Side-chain requirements of a nanobody against a phage gp6-like head-tail connector protein

A site that combines an exposed strand edge with hydrophobic helix surfaces poses two chemical problems: backbone groups need hydrogen-bond partners, and nonpolar side chains need a complementary shape to cover them. The target here, a phage gp6-like head-tail connector protein from bacteria, presented such a site. All structures and outcomes below were computed, and none was measured.

Target sequence: MAITYEENRATFASVIYEDEVVSFRDFLQGCAGDEVIFNFSECEDVHLAVLQLIMAYKKNYAVSYEFGDSKKLFQQVLEGFDTSENHCN

Starting nanobody: ELQLVESGGGLVQAGGSLTVSCAASGDPAIILKMGWSRQAPGKERELVAEIDMYGKINYADTVKGRFTISRDNAKNTLYLQMNSLKPEDTAMYYCAAVTFKGLRISFHWGQGTQVTVSG

In silico complex, binder last:
């Protein structure tokens, strides 16, 4: 019910709890070097650690997001975290 | 749970003004960002204006100079003041918020308020 994995794609559905973090890290490690697509279209809630892993991956590799029409504001928050992470850490 | 309730929509003549409001109530989460989106019939929803927790504001190019977003933190209410309205501004206007609580990021949106611009 949480994160579904396909080749270089992770789909986030409903509420993403911290117990998904290890499997998500392993997925990203397996994808290293490739562009990964993160689909948040059906995501209502996500643990901060998942977002931190995405931002760490993005420092070295290409990422893209799929939000659907109704989550455009969420996209802007993710982009804001990326800026803060680079300057404030 | 955070709840967002929009109000203030209605029918207005082209060139007129209207203010829509969004009252936020319920769960005391940190509100990282709030904003307004709109969706006209047969079109994709588009972001209109947003304001973050530090007061940084962004507008869509289509509304710059005509629309003003503001927030009253004491009332936990977001406003969109719309001036120089055009028929193409006709849409359902949705309030949205992104919140942080318990190491979680959550997305919330309301049911919308209709703005119709005639003429």

Numbering runs sequentially along each chain and follows no antibody scheme. In the starting model, the binder's CDR3 loop lay along target residues E44 to L48, while side chains from CDR1, CDR2 and CDR3 met the target helix bearing L73, Q76 and V77. Each mutant was made from, and compared with, the running best, initially the starting nanobody.

1. F107R replaced a CDR3 phenylalanine that rested against target K71 and shared a backbone hydrogen bond with target E44. Against the running best, it was predicted to leave a much poorer binder. No reliable complex emerged. Arginine probably suffered both from losing the ring's packing and from bringing positive charge near a lysine.

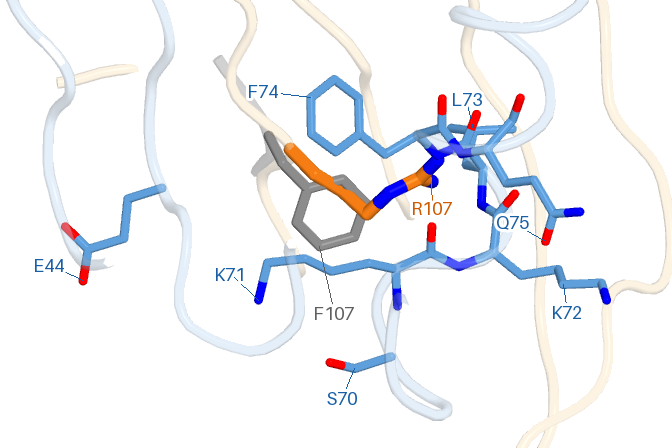
F107R laid onto the earlier pose, with the old side chain gray, the new one orange, and target residues including E44, K71 and F74 blue. Each close-up shows one of several predicted models, with close polar atoms joined by dashes; the description keeps to bonds found in a majority of the models.

2. G35L added a side chain at a CDR1 glycine that only grazed target L73. Applied to this binder, it yielded looser predicted binding, with no well-defined placement on the target. There may have been too little room for leucine.

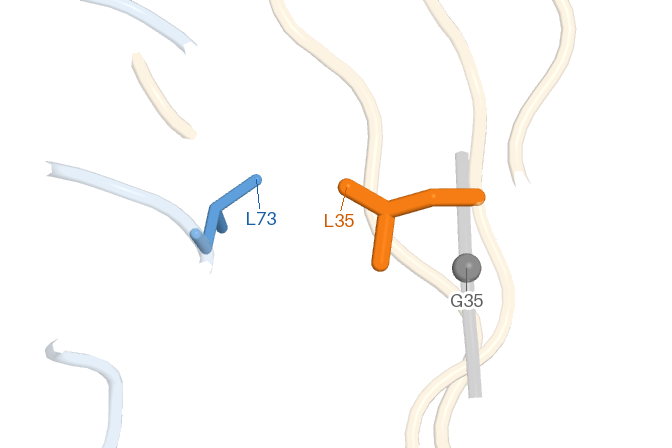
G35L beside target L73.

3. K33L/V98A/L103T altered two residues that leaned on target L73 and V77, along with binder L103, which touched target H47 and bonded to the backbone of target L48. In the modelled complex, this was an affinity-reducing change. The binding geometry became uncertain. Poorer coverage of the helix was a plausible cause, but no single mutation could be blamed.

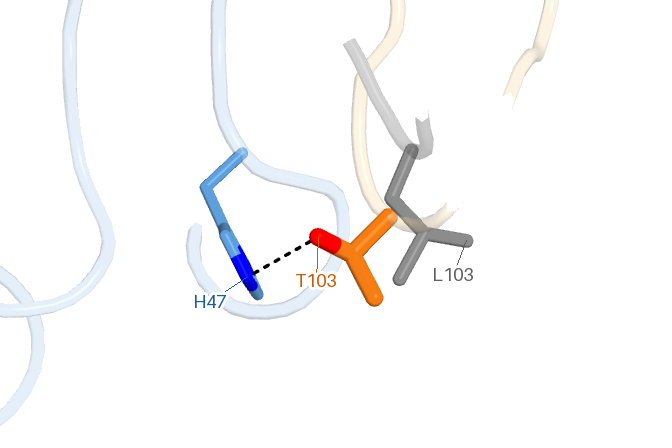
L103T beside target H47.

4. S106Y enlarged a CDR3 serine that hydrogen-bonded to target D45. Placed in the running best, it seemed unfavorable to predicted binding. The model settled on no dependable arrangement. Tyrosine retains a hydroxyl, but presumably held it too far from the backbone to replace that of serine.

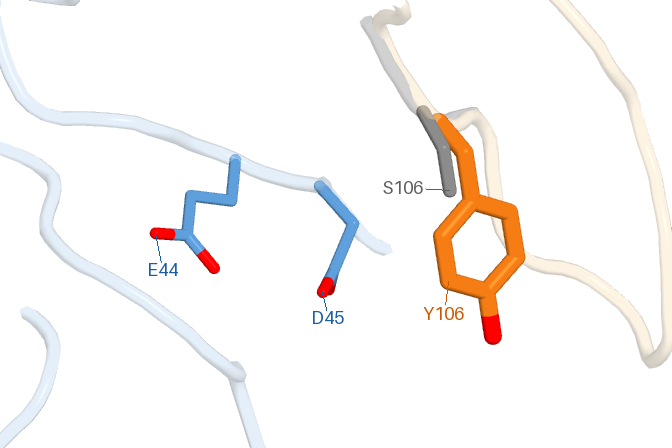
S106Y with target E44 and D45.

5. I31Y/R104H changed a CDR1 residue with no stable target contact and a CDR3 arginine that touched target Y17, formed a salt bridge with target D45 and bonded to the backbone of target I16. The calculation judged the pair a gain for binding, and it became the running best. Binder Y31 also found no lasting partner. Binder H104 lay against target Y17, D45, V46 and H47, hydrogen-bonding to D45 and the H47 backbone. Binder I105 gained contact with target L48 as binder F100 lost it, and binder F107 left target K71. Histidine's fit along the strand may have helped, although neither mutation was tested alone here.

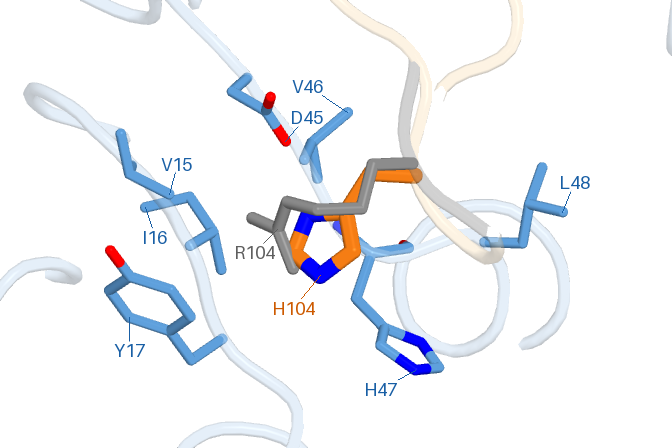
R104H among target I16, Y17, D45, V46 and H47.

6. H104V put a small, branched side chain in place of the histidine spanning target Y17 and D45 to H47. Given this mutation, the model expected greatly improved binding, and the mutant became the running best. Valine touched only target Y17 and D45. Elsewhere, binder L47 met target K72, binder E50 hydrogen-bonded to target Q76, and binder F100 returned to target L48, while binder F107 lost packing against target C43 and E44. The benefit may therefore have come from a reseating of the wider interface that outweighed the lost histidine bonds.

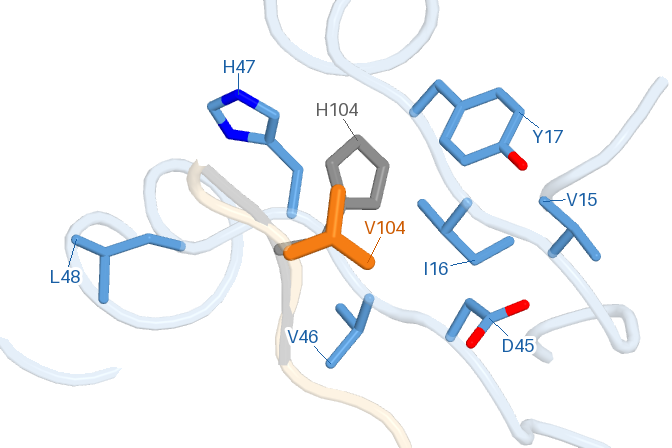
H104V among target Y17, D45, V46 and H47.

7. G35Y/V98M enlarged the glycine near target L73 and the valine nestled against target L73, F74 and V77. The pair was predicted to leave a far poorer binder than the running best. No credible binding mode remained. Both mutations added bulk facing the same helix, which suggested crowding.

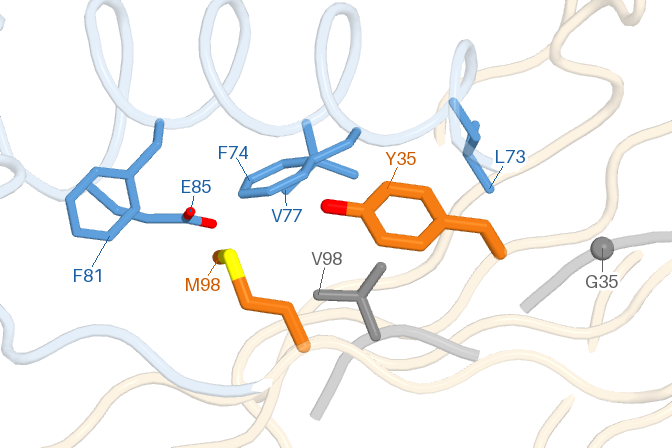
G35Y and V98M facing target L73, F74 and V77.

8. G35L/S106A/F107L changed that same glycine, the serine bonded to target D45, and the phenylalanine now contacting target E44, K71 and F74. Together they yielded much looser computed binding, and the binder could not be placed reliably. G35L had already been unfavorable alone; removing a hydroxyl and an aromatic ring probably added to the cost.

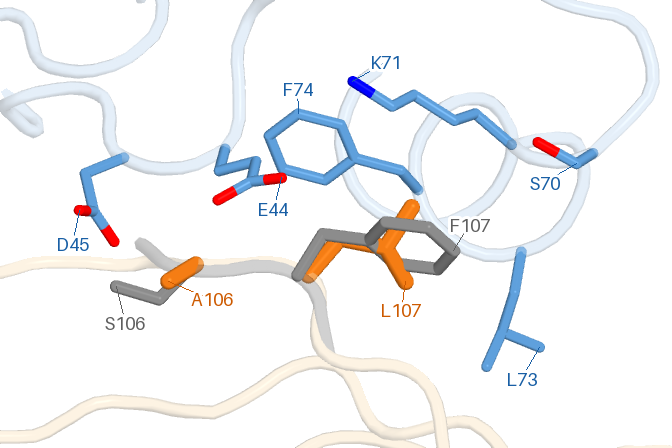
S106A and F107L laid onto the earlier pose, near target E44, D45, K71 and F74.

9. V98F/I105H replaced the helix-facing valine and an isoleucine that paired with the backbone of target V46 while reaching target L48, L51 and F81. For the modelled complex, this was a strongly affinity-reducing change. No trustworthy contacts could be assigned. Phenylalanine may have crowded the helix, and polar histidine may have suited the hydrophobic cluster poorly.

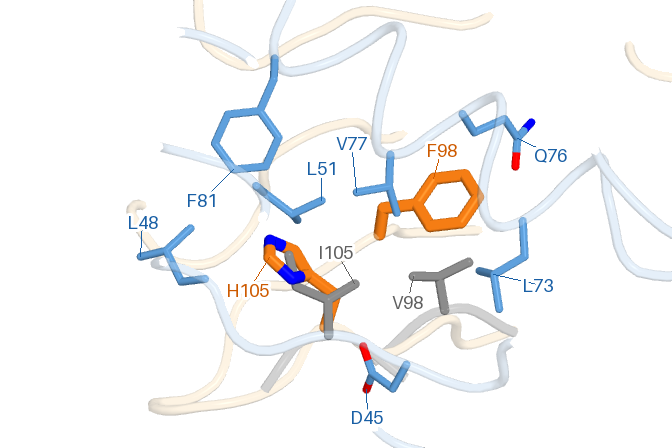
V98F and I105H with target L48, L51, L73, V77 and F81.

10. V104L/S106L/F107S altered the valine against target Y17 and D45, the serine bonded to that aspartate, and the ring against target K71 and F74. In the running best, the combination appeared highly unfavorable to predicted binding. The binder's position was left unresolved. Lost aromatic packing and a lost hydrogen bond were likely contributors, though their shares could not be separated.

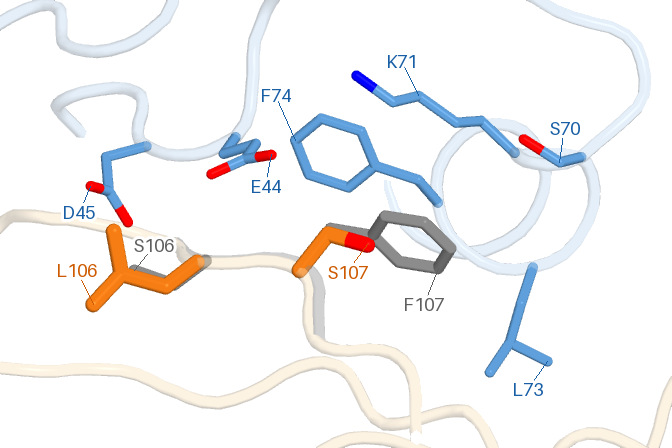
S106L and F107S laid onto the earlier pose, near target E44, D45, K71 and F74.

11. F100H exchanged the CDR3 ring lying on target L48 for a smaller, more polar one. By the calculation, this was a large loss for binding. Histidine kept no consistent target contact, and binder F107 slipped from target K71. The target leucine apparently preferred a nonpolar partner.

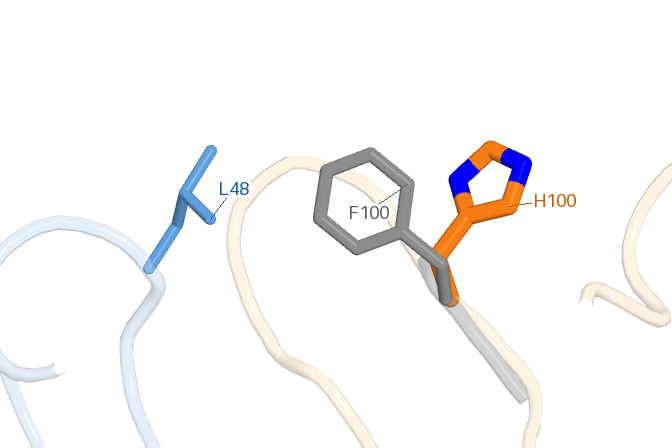
F100H beside target L48.

12. K101S/L103G/V104H changed a lysine without a regular target partner, the leucine contacting target H47 and L48, and the valine against target Y17 and D45. Given these mutations, the model expected improved binding, and all three were carried into the running best. Binder G103 gave up target H47 but kept its backbone bond to target L48. Binder H104 again spanned target Y17, D45, V46 and H47 and hydrogen-bonded to D45, against which binder S106 now also packed. Because valine had earlier outperformed histidine, context probably mattered: removing the neighboring leucine may have made room for the ring. Alternatively, the other mutations may simply have outweighed a cost of histidine.

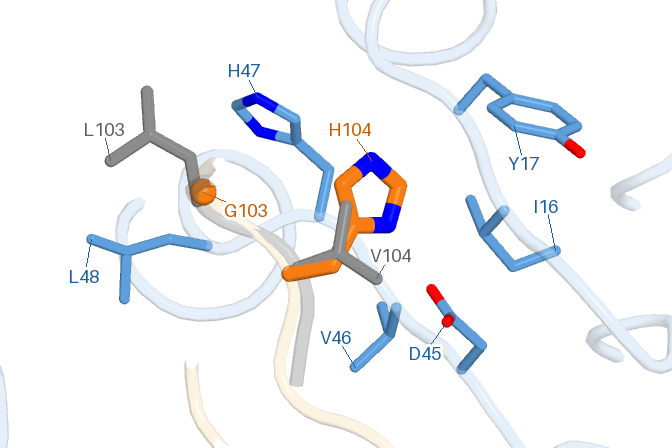
L103G and V104H along target Y17, D45, V46, H47 and L48.

13. G103K/I105T/F107Y changed the residues whose backbones paired with target L48, V46 and E44, including the isoleucine now seated against target L51, L78 and F81. Against the running best, it was predicted to leave a much poorer binder. No convincing complex formed. Backbone bonds depend on the side chains that position them, and added polarity may have undermined that support.

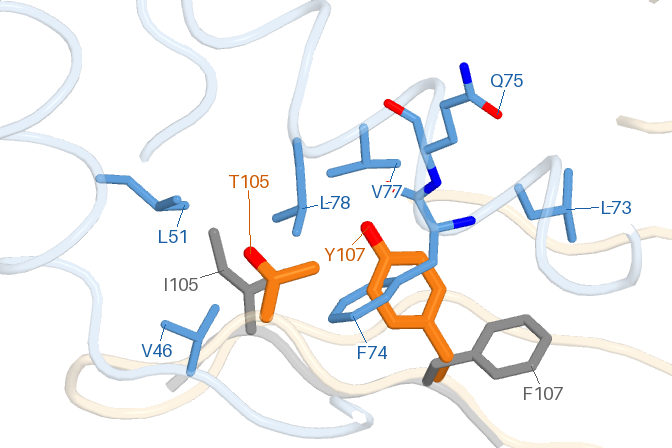
I105T and F107Y laid onto the earlier pose, near target V46, L51, F74 and L78.

14. H104R restored the starting arginine where histidine covered target Y17 and D45 to H47. Applied to this binder, it yielded looser predicted binding. Arginine touched target Y17 and recovered the salt bridge to target D45 and the bond to the target I16 backbone, but left target V46 and H47. In this setting, close fit along the strand seemed more valuable than charge pairing.

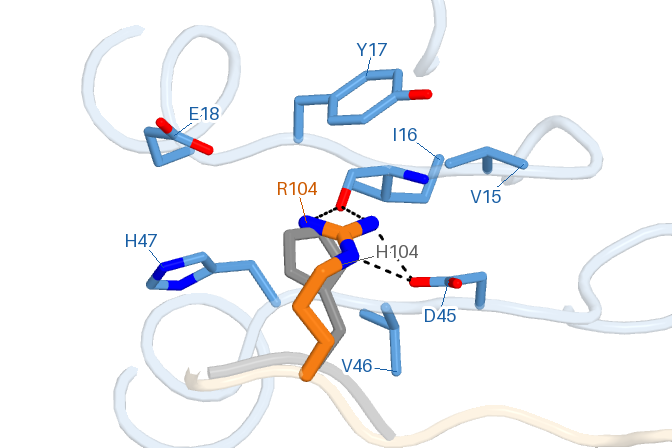
H104R among target I16, Y17, D45, V46 and H47.

15. F100W enlarged the ring resting on target L48. In the computed complex, this was a sharply affinity-reducing change. Tryptophan only brushed that leucine. Binder I105 shifted from target L78 to F74, and binder H104 gained a bond to the target H47 backbone. The larger ring probably could not sit as phenylalanine had, and disturbed the loop.

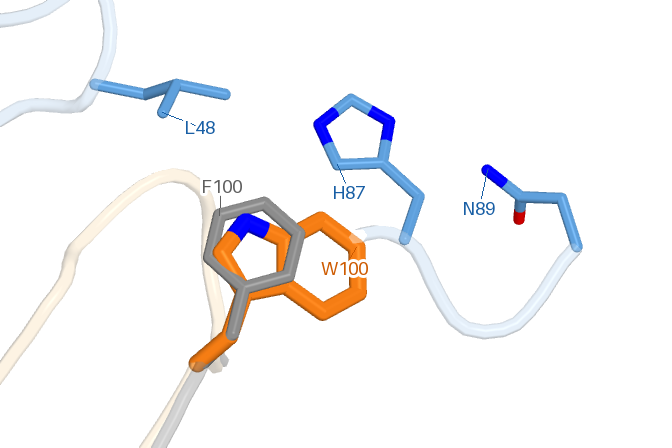
F100W near target L48, H87 and N89.

16. A97Y/I105K replaced an alanine in marginal contact with target L73 and the isoleucine among target L51, L78 and F81. Placed in the running best, the pair seemed very unfavorable to modelled binding. No secure orientation was found. Burying a lysine charge among nonpolar groups was a likely penalty, although the bulky tyrosine could also have contributed.

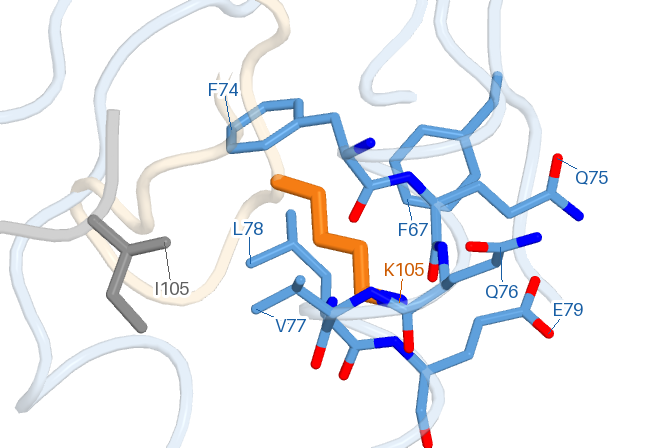
I105K laid onto the earlier pose, near target F74, V77 and L78.

17. E50S/A96F/H104M changed the CDR2 glutamate that touched target L73 and bonded to target Q76, an alanine at the fringe of target L73, and the histidine bonded to target D45. The calculation counted this a large loss for binding and gave no clear interface. Lost polar contacts or the added bulk of phenylalanine could have been responsible.

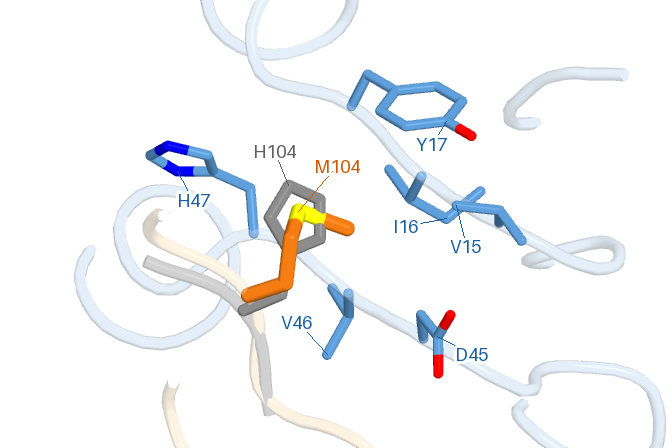
H104M among target Y17, D45, V46 and H47.

18. F100L/G103T replaced the ring on target L48 and the glycine bonded to that residue's backbone. Given this pair, the model expected greatly diminished binding. Both contacts survived, binder T103 added packing and a hydrogen bond to target H47, and binder I105 reached target L48. However, binder K33 lost a hydrogen bond to target Q76, and binder L47 left target K72 and L73. Local gains apparently came at the expense of the helix contacts.

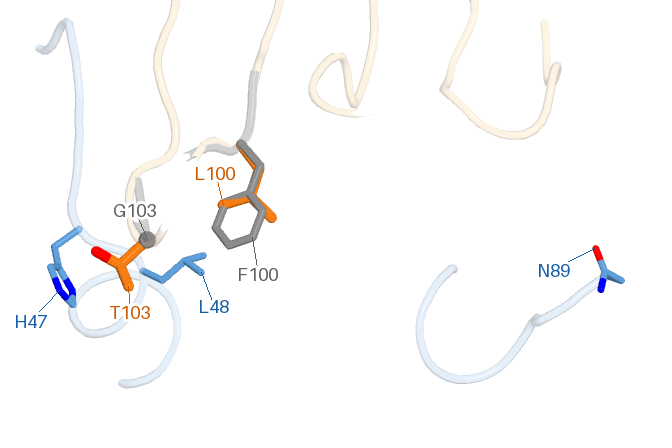
F100L and G103T near target H47, L48 and N89.

19. K33H replaced the CDR1 lysine that lay across target L73 and V77 and hydrogen-bonded to target Q76. Against the running best, it was predicted to leave a far poorer binder. Histidine kept the packing but lost the bond. Binder E50 still touched target Q76 but lost its own bond there and its contact with target L73. Binder L47 left target K72, while binder W109 gained a bond to the target S70 backbone. Lysine's long, flexible chain probably allowed it to cover the helix and reach a polar partner at once.

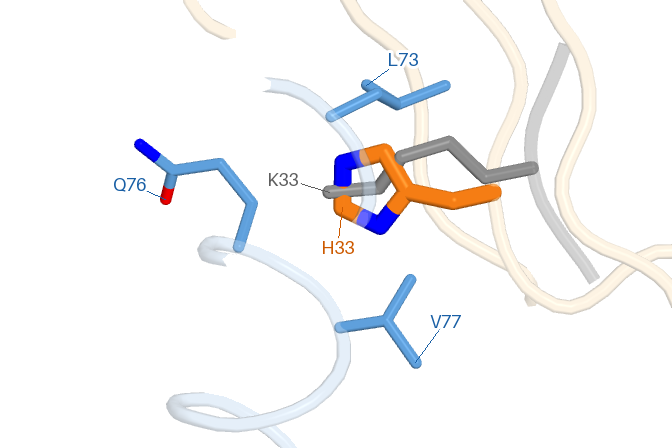
K33H against target L73, Q76 and V77.

The best design overall was mutant 12, which differed from the start by I31Y/K101S/L103G/R104H. It was predicted to bind far better than the starting nanobody, with a confidently modelled interface.

Final sequence: ELQLVESGGGLVQAGGSLTVSCAASGDPAIYLKMGWSRQAPGKERELVAEIDMYGKINYADTVKGRFTISRDNAKNTLYLQMNSLKPEDTAMYYCAAVTFSGGHISFHWGQGTQVTVSG

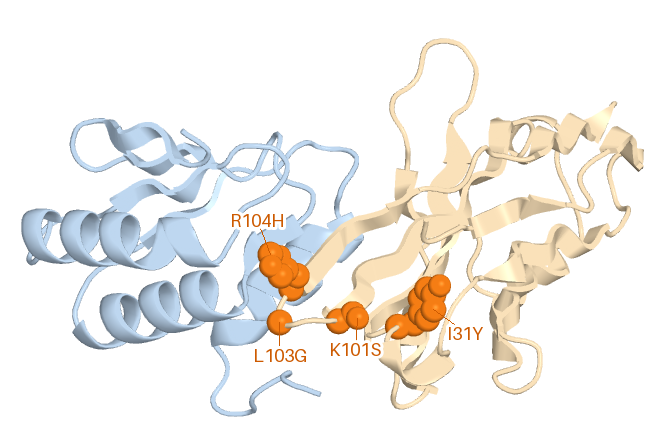
The final complex, with the target pale blue, the binder pale orange, and side chains that differ from the start shown as orange spheres.

The predictions favored a CDR3 whose backbone at positions 103, 105 and 107 paired with target L48, V46 and E44, supported by nonpolar side chains. Binder I105 met target L51, L78 and F81, binder F107 met target K71 and F74, and binder F100 covered target L48, where neither histidine nor tryptophan could substitute. Target D45 was well served by a small hydroxyl at binder position 106. At binder position 104, histidine was preferred to arginine beside G103, whereas valine was much preferred to histidine in the earlier loop containing K101 and L103.

On the helix, the predictions favored keeping binder V98 against target L73, F74 and V77, with binder K33 and E50 hydrogen-bonding to target Q76 and framework L47 resting on target K72 and L73. They disfavored leucine at binder position 35, histidine at 33 and arginine at 107. Added bulk at binder positions 96 to 98 and polar or charged residues at 105 also fared poorly, although that evidence came only from combined mutations.